# Designing a Minibinder Against a LytTR-Type Domain

The target is an HTH LytTR-type domain-containing protein from an unclassified member of the Bacteroidota; domains of this family typically bind DNA. The binder is a minibinder of 81 residues.

Target sequence: MTKSNEEPLHFIKCNKELQAISLKDITYINCNGYICSIYNEEDKLIASQTKLLKNYETELEQFGFVRINRKTIINAKSIKQIDLKNRKIILTNNKIMTVSRRKLIILRKKFEN
Starting binder sequence: QNNLMELSIGFRSKETGNEHGYLIIQDVKTRKITVTELKNGKTTTKTYTLKEFKKQVKNYPERYQKVFKKQIKFFEKALKQ

A model of the two together, with the target as the first chain:
Amino acid sequence: MTKSNEEPLHFIKCNKELQAISLKDITYINCNGYICSIYNEEDKLIASQTKLLKNYETELEQFGFVRINRKTIINAKSIKQIDLKNRKIILTNNKIMTVSRRKLIILRKKFEN
Amino acid sequence: QNNLMELSIGFRSKETGNEHGYLIIQDVKTRKITVTELKNGKTTTKTYTLKEFKKQVKNYPERYQKVFKKQIKFFEKALKQ
């Protein structure tokens, strides 16, 4: 999908204009109700939107983002380690997240090498 | 209650910095679909019914058509509820 000379973008609508966030700068998205917060590698909030997590899941699936539970989508590039026994994911910034049982099988395949 | 479904997809050239992409907003309550295109700093918006947008997908760049079709299917499911 993404050509090597391009970077994929996520658009935010601000004052009738679109502002772009590069997907490479997104490490994870946490949603609490209808508010989704986008975080970078430094665990800093870079955007917040009134948007359903399912919309992000649909939008970002093709770019290597995976939903790990009811509230969280992560960039698979940011996975350092999967702890299968405890259903935990350790991100490259050492943040630890919990994976639902249903989602664990999908993530294990991406990390098998 | 959020009645809006959204799809954002686009790309920036690493060489030129040129940006092209779309934000699609699908309103379950009004059954309208707005498509906002960003192309090199210029935004344009078109509004469709679901029936109209389904016919128009083929006129968009091929790289976006599969994801647009997938988003339409999600919208159709939401409208049935």

No laboratory measurement stands behind what follows: the structures are computed, and each effect is judged by how well a structure prediction model scores the interface.

The site centres on the target's first strand, E6 to F11. The binder's strand 1 lies alongside it, with backbone hydrogen bonds from binder G10 to target L9 and from binder R12 to target E7. Around this seam are the target's flexible N-terminus (M1 to N5), a helix carrying K54, T58 and E61, and loop residues including K51, L52 and F63. Greasy patches alternate with charged ones.

In the starting model, binder F11 covers target M1, T2, E6, P8 and F63. Binder R12 and R63 form salt bridges with target E7 and E6, and binder E6 forms one with target K51. Binder helix 2 approaches the target helix, where F74 meets T58. Each candidate below changes the current lead, which is at first the starting design.

Candidate 1. The substitution is F74I, on binder helix 2. F74 packs its aromatic ring against target T58. As a result of F74I, predicted affinity holds, and the current lead stays as it was. I74 makes only a light contact with T58. Isoleucine is smaller than phenylalanine but still greasy, which may be enough at this position.

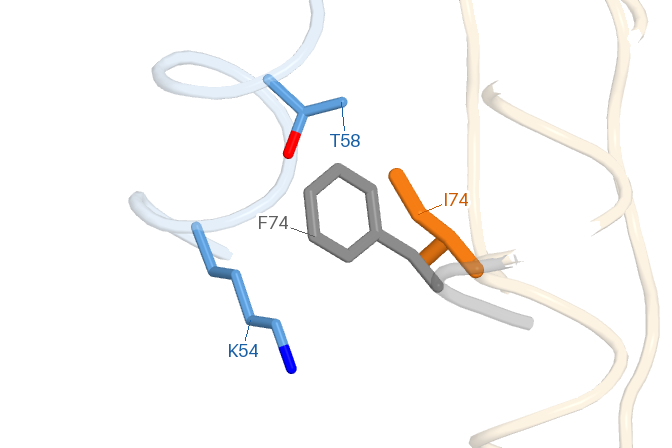
Close-up of F74I, with the old side chain in gray, the new one in orange and target residues K54 and T58 in blue. These views use one predicted model apiece and draw its polar contacts as dashes; the text counts only contacts that most of the models share.

Candidate 2. The substitution is E15N, in the loop after binder strand 1. E15 only grazes target N5. Consequence of E15N: preserved binding, by prediction, so the lead is unchanged. N15 grazes N5 in the same way. Removing a negative charge probably matters little where the side chain has so little to hold.

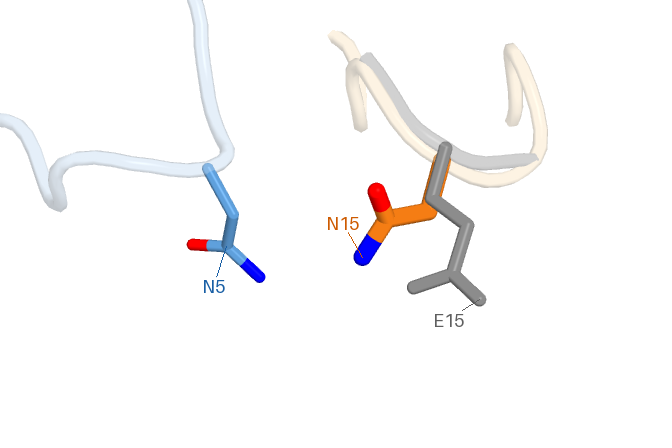
Close-up of E15N beside target residue N5.

Candidate 3. The substitution is F11M, in the middle of binder strand 1. F11 is the broadest greasy contact in the lead, lying against target M1, T2, E6, P8 and F63. The F11M variant is predicted to bind less strongly, and it is set aside. M11 still reaches E6, P8 and F63 but loses M1 and T2. A likely reason is that methionine lacks the broad, flat ring that covers this patch.

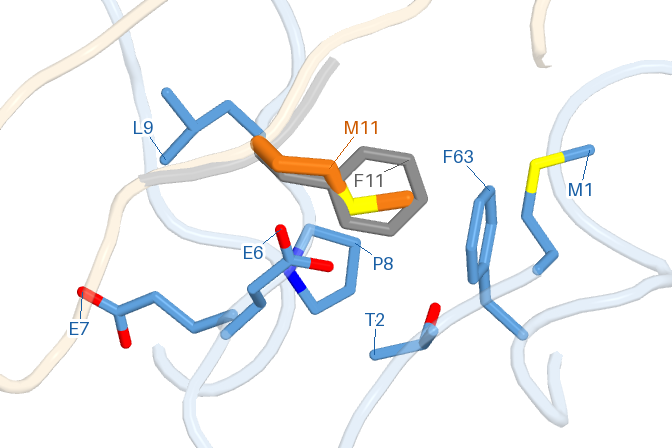
Close-up of F11M among target residues M1, T2, E6, E7, P8, L9 and F63.

Candidate 4. The substitution is G21T, on binder strand 2. G21 has no side chain beyond a hydrogen and sits lightly near target F11. For this binder, G21T is predicted to hinder binding, and by a large margin; the lead remains. The model no longer places T21 reliably against the target, so its contacts cannot be read. One possible reason is that the added bulk of threonine is poorly accommodated here.

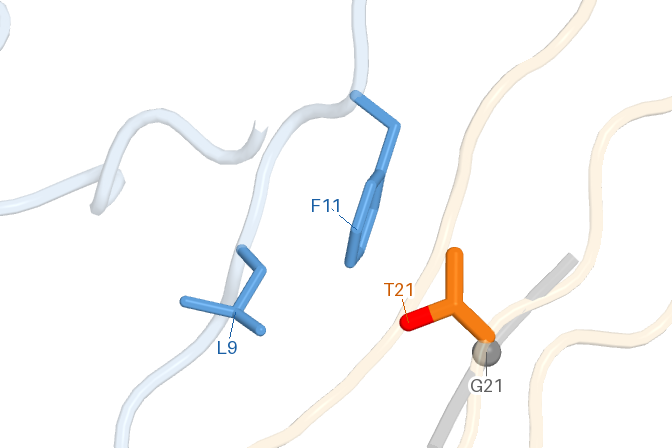
Close-up of G21T near target residues L9 and F11.

Candidate 5. The substitution is R63A, on binder helix 2. R63 forms a salt bridge with target E6, though it also sits close to target K3, which carries the same charge. As a result of R63A, predicted affinity decreases, and the lead is kept. A63 has no steady contact with the target, and binder F11 also loses its packing on target M1 and T2. The lost salt bridge is a plausible cause, apparently outweighing any relief from the repulsion by K3.

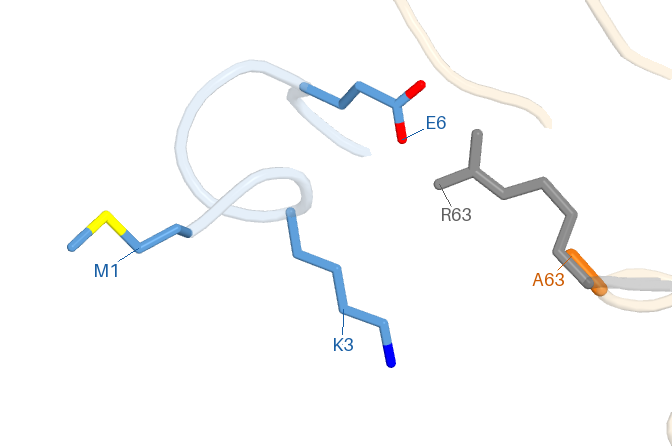
Close-up of R63A near target residues M1, K3 and E6.

Candidate 6. The substitution is E15R, at the loop position seen in candidate 2. E15 still does no more than brush target N5. Consequence of E15R: preserved binding, as modelled, and the lead stands. R15 brushes N5 just as lightly, while binder L38, some distance along the chain, loses its packing on target L18. Even a full reversal of charge is tolerated, which suggests that this side chain contributes little.

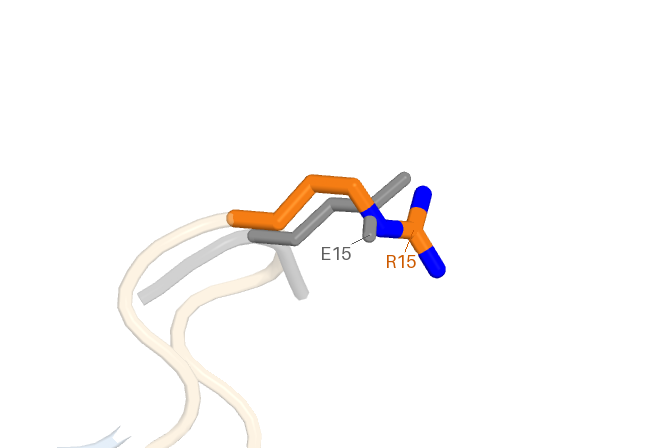
Close-up of E15R, where no target residue is close enough to be drawn.

Candidate 7. The substitution is F11P, back on binder strand 1. F11 has the same wide contact as before, against target M1, T2, E6, P8 and F63. The F11P variant is predicted to bind far less strongly, and it is not carried forward. The model gives no dependable placement for P11. Proline has no backbone N–H to offer and generally suits strands badly, so the strand itself may suffer along with the lost aromatic contact.

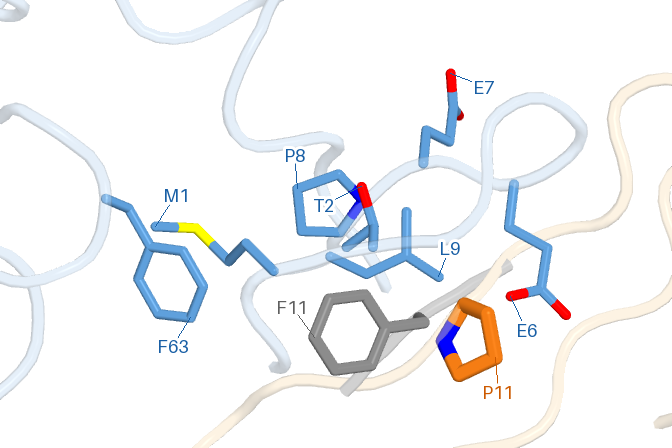
Close-up of F11P among target residues M1, T2, E6, E7, P8, L9 and F63.

Candidate 8. The substitution is N2F, in the loop at the binder's N-terminus. N2 lightly touches target T50, K51 and L52. For this binder, N2F is predicted to help binding, and the N2F design becomes the current lead. F2 now packs against those three residues and against target Y34, while binder K70 gains packing on target T58. The likely reason is that a large aromatic side chain covers a surface that small, polar asparagine left mostly open.

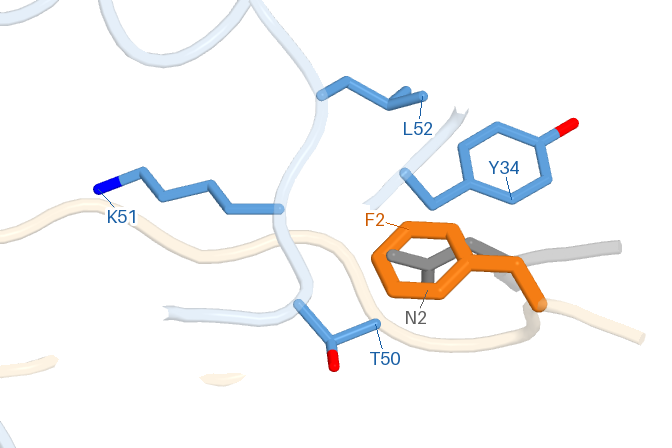
Close-up of N2F against target residues Y34, T50, K51 and L52.

Candidate 9. The substitution is L38I, on binder strand 3. In the new lead, L38 packs against target F11. As a result of L38I, predicted affinity increases, and the current lead now carries both N2F and L38I. I38 covers target L18 as well as F11. Elsewhere, binder E6 gains a salt bridge with target K51 and a bond from its backbone to target N55, while binder L23 loses packing on L18. Leucine and isoleucine are equally greasy, so the difference probably lies in shape.

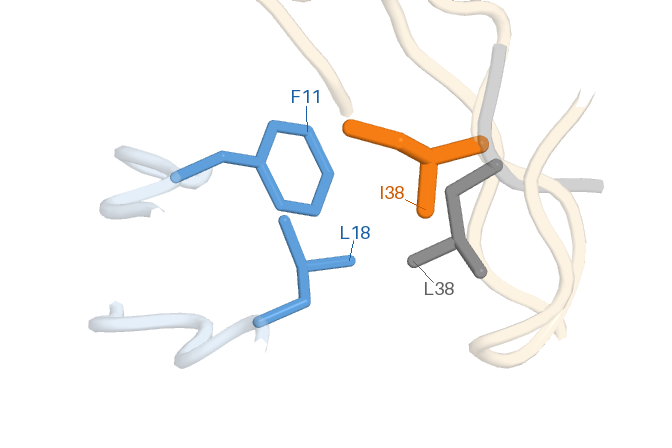
Close-up of L38I against target residues F11 and L18.

Candidate 10. The substitution is K70R, on binder helix 2. K70 packs against target T58 and forms a salt bridge with target E61. Consequence of K70R: preserved binding, by prediction, so the lead does not change. R70 keeps the positive charge but only skims T58, and the salt bridge is no longer seen. Binder E6 also loses its backbone bond to target N55. The contacts alone would suggest a loss, and they do not explain why none is predicted.

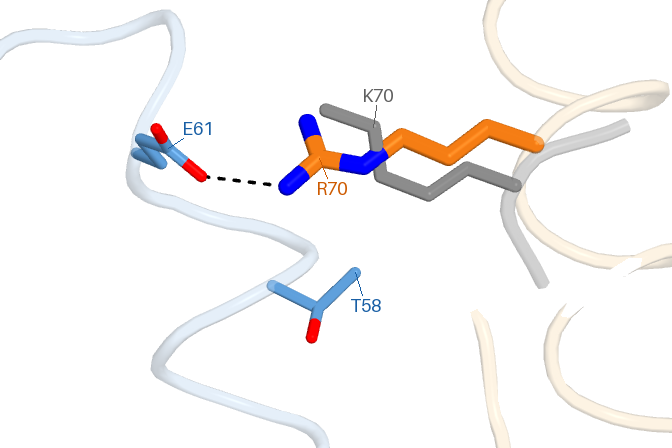
Close-up of K70R near target residues T58 and E61.

Candidate 11. The substitution is I9E, on binder strand 1. I9 packs against the ring of target F63. The I9E variant is predicted to bind far less strongly, and the lead is retained. E9 touches target L9, F11, Q62 and F63 only lightly, and binder F2 loses its hold on target T50 and K51. The probable reason is that a negative charge has been put in a greasy setting that offers it no partner.

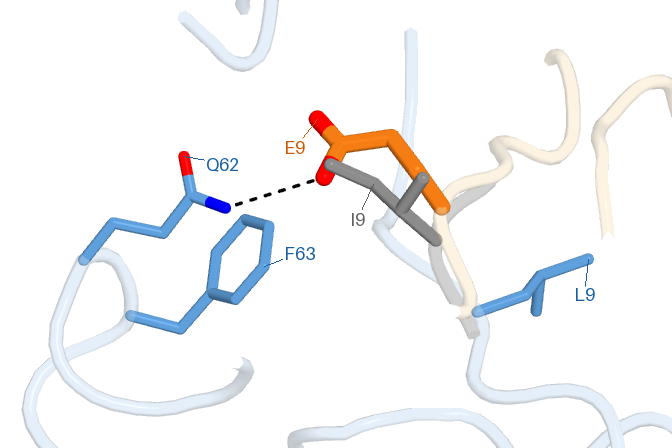
Close-up of I9E near target residues L9, Q62 and F63.

Candidate 12. The substitution is Q71L, on binder helix 2. Q71 makes slight contact with target N55 and T58. For this binder, Q71L is predicted to hinder binding severely, and the lead is unchanged. L71 has no steady contact with the target. Binder F2 also lets go of target L52, and binder L7 lets go of target E59. Swapping a polar side chain for a greasy one beside N55 and T58 may be unfavourable, but the small contact lost does not account for so large an effect.

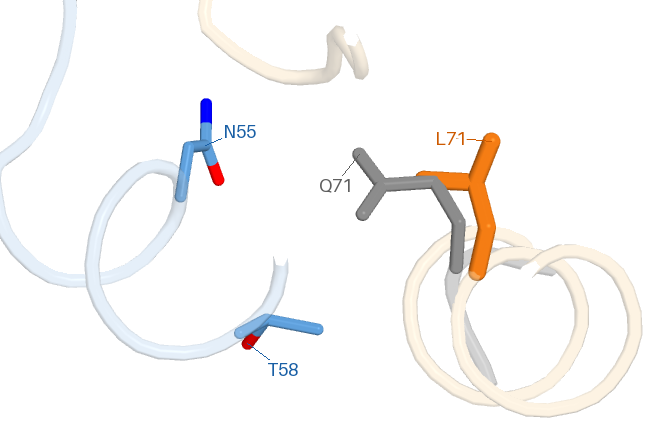
Close-up of Q71L near target residues N55 and T58.

Candidate 13. The substitution is F74L, at the helix 2 position of candidate 1. In the current lead, F74 packs against target K54 as well as T58. As a result of F74L, predicted affinity increases, and the lead now carries N2F, L38I and F74L. L74 packs against the same two residues, so the contacts do not show where the gain comes from. Smaller size alone is not a full answer, since I74 brought no gain in the earlier lead.

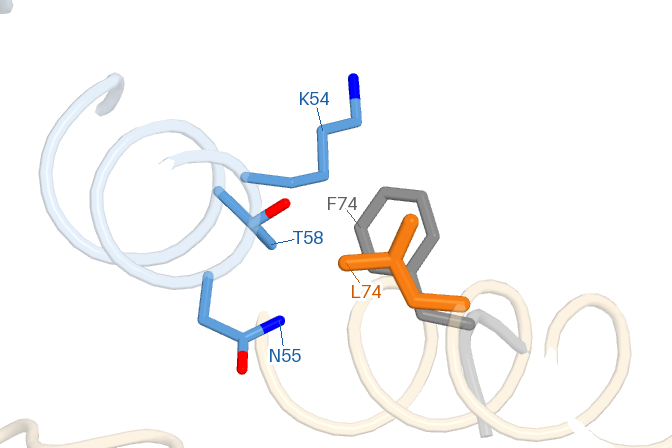
Close-up of F74L against target residues K54, N55 and T58.

Candidate 14. The substitution is Q71E, at the position of candidate 12. Q71 still rests lightly near target N55 and T58. Consequence of Q71E: weakened binding, as modelled, and the lead is kept. E71 loses steady contact with the target, and binder E6 loses its salt bridge with target K51. Glutamate is close to glutamine in size, so the added negative charge is the likelier problem.

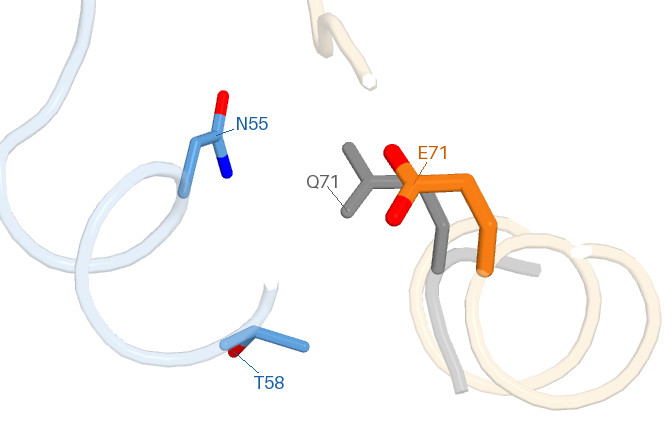
Close-up of Q71E near target residues N55 and T58.

Candidate 15. The substitution is N18K, on binder strand 2. N18 has no steady contact with the target. The N18K variant is predicted to bind as strongly, and the lead stays in place. K18 does not reach the target either, although binder F11 loses its packing on target T2. A side chain that lies away from the interface can apparently take on a charge at little cost.

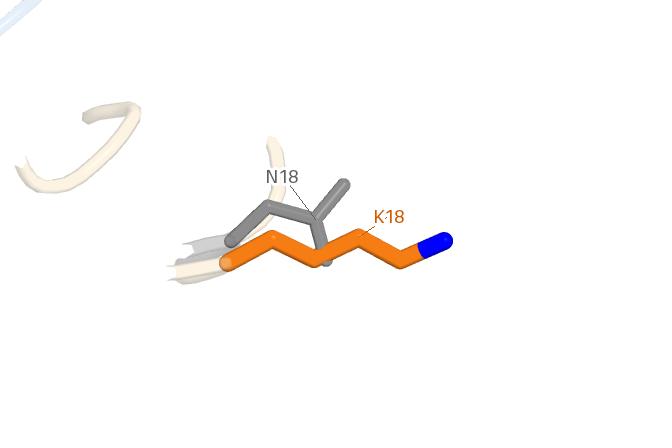
Close-up of N18K, where no target residue is close enough to be drawn.

Candidate 16. The substitution is L74M, again on binder helix 2. L74 packs against target K54 and T58. For this binder, L74M is predicted to be binding-neutral, so L74 remains in the lead. M74 keeps both contacts and adds target N55. Methionine is also greasy and of similar size, which fits the even result; the extra contact brings no visible gain.

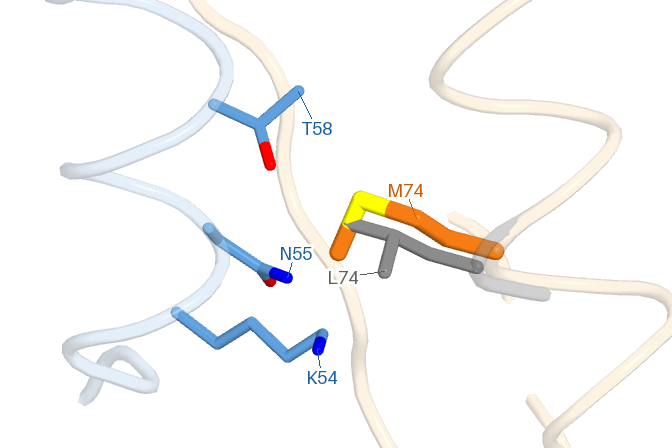
Close-up of L74M against target residues K54, N55 and T58.

Candidate 17. The substitution is S8R, on binder strand 1. The S8 side chain hydrogen-bonds to the backbone of target F11, and its backbone bonds to target E59. As a result of S8R, predicted affinity decreases, and the lead holds its place. R8 in fact touches more of the target, packing on H10, F11 and K13 and bonding to Q49. It also brings a positive charge close to target K13 and K51, and binder E6 gives up its salt bridge with K51. Repulsion between like charges is a reasonable explanation.

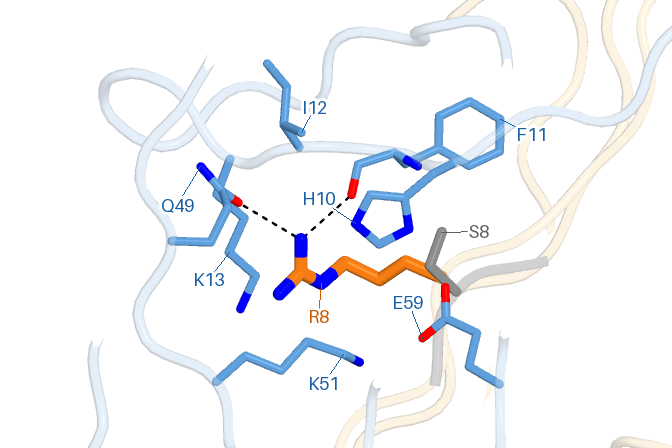
Close-up of S8R among target residues H10, F11, I12, K13, Q49, K51 and E59.

Candidate 18. The substitution is L23G, on binder strand 2. L23 makes light contact with target F11, K13 and L18. Consequence of L23G: greatly weakened binding, by prediction, and the lead is unchanged. G23 has no steady contact with the target, and binder F2 loses its packing on target Y34, T50 and K51. Glycine removes the greasy side chain altogether, which probably leaves a gap beside F11 and L18.

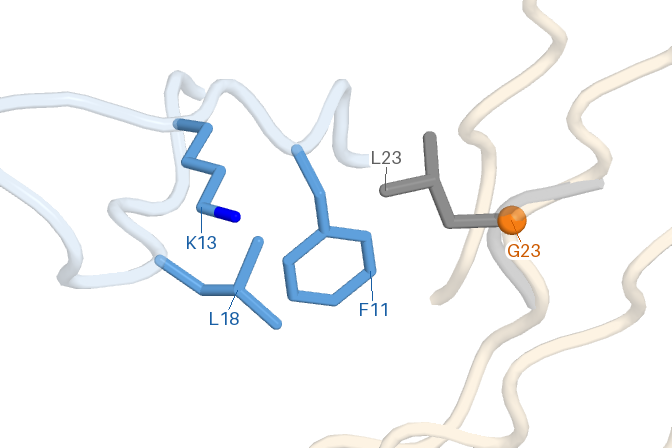
Close-up of L23G near target residues F11, K13 and L18.

Candidate 19. The substitution is G10W, on binder strand 1. G10 meets the target through its backbone alone, bonded to the backbone of target L9. The G10W variant is predicted to bind far less strongly, and it is not adopted. W10 keeps that backbone bond and packs on target F11, yet the S8 side chain loses its bond to the F11 backbone and binder F11 loses target T2. A very large side chain may crowd a strand that sits this close to the target.

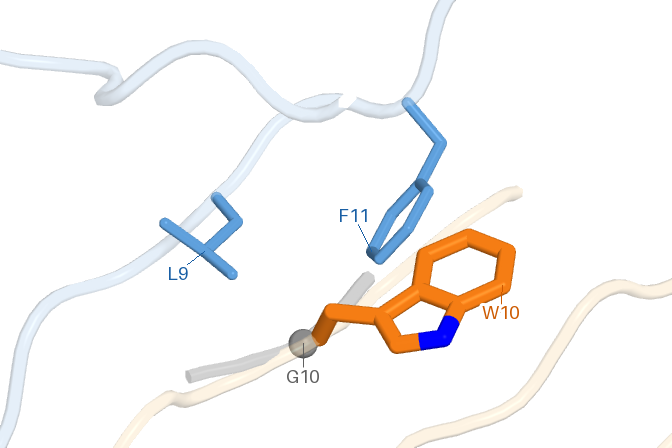
Close-up of G10W near target residues L9 and F11.

The overall best is therefore the lead carrying N2F, L38I and F74L, predicted to bind far more strongly than the starting design.

Final binder sequence: QFNLMELSIGFRSKETGNEHGYLIIQDVKTRKITVTEIKNGKTTTKTYTLKEFKKQVKNYPERYQKVFKKQIKLFEKALKQ

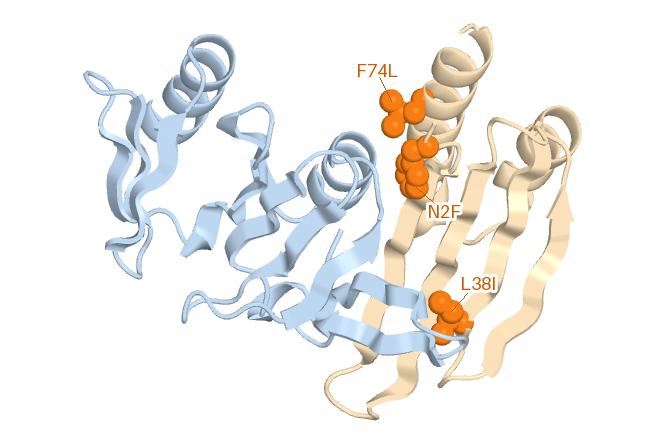
The whole final complex, with the target in pale blue, the binder in pale orange and the side chains that differ from the start as orange spheres.

What does this target want from a binder? The predictions favor a strand laid along target residues E6 to F11, with small residues where it runs close. Glycine at binder position 10 and serine at 8 are favored over tryptophan and arginine, and glycine at 21 on the neighbouring strand is favored over threonine. Greasy side chains should fill the spaces around this seam: phenylalanine at 11, where methionine is worse and proline much worse; isoleucine at 9, facing F63; leucine at 23; and isoleucine at 38, over F11 and L18. An aromatic residue at position 2 is favored over asparagine for covering Y34, T50, K51 and L52.

On helix 2, position 74 accepts several greasy side chains, with leucine ahead of phenylalanine and level with methionine. Position 71 favors glutamine over both leucine and glutamate, for reasons only partly clear. Arginine at 63 appears valuable for its salt bridge with target E6, whereas arginine serves as well as lysine at 70. Positions 15 and 18 tolerate changes of charge and offer little leverage. The things to avoid are a negative charge facing F63, added positive charge near K13 and K51, and bulk or proline in the central strand.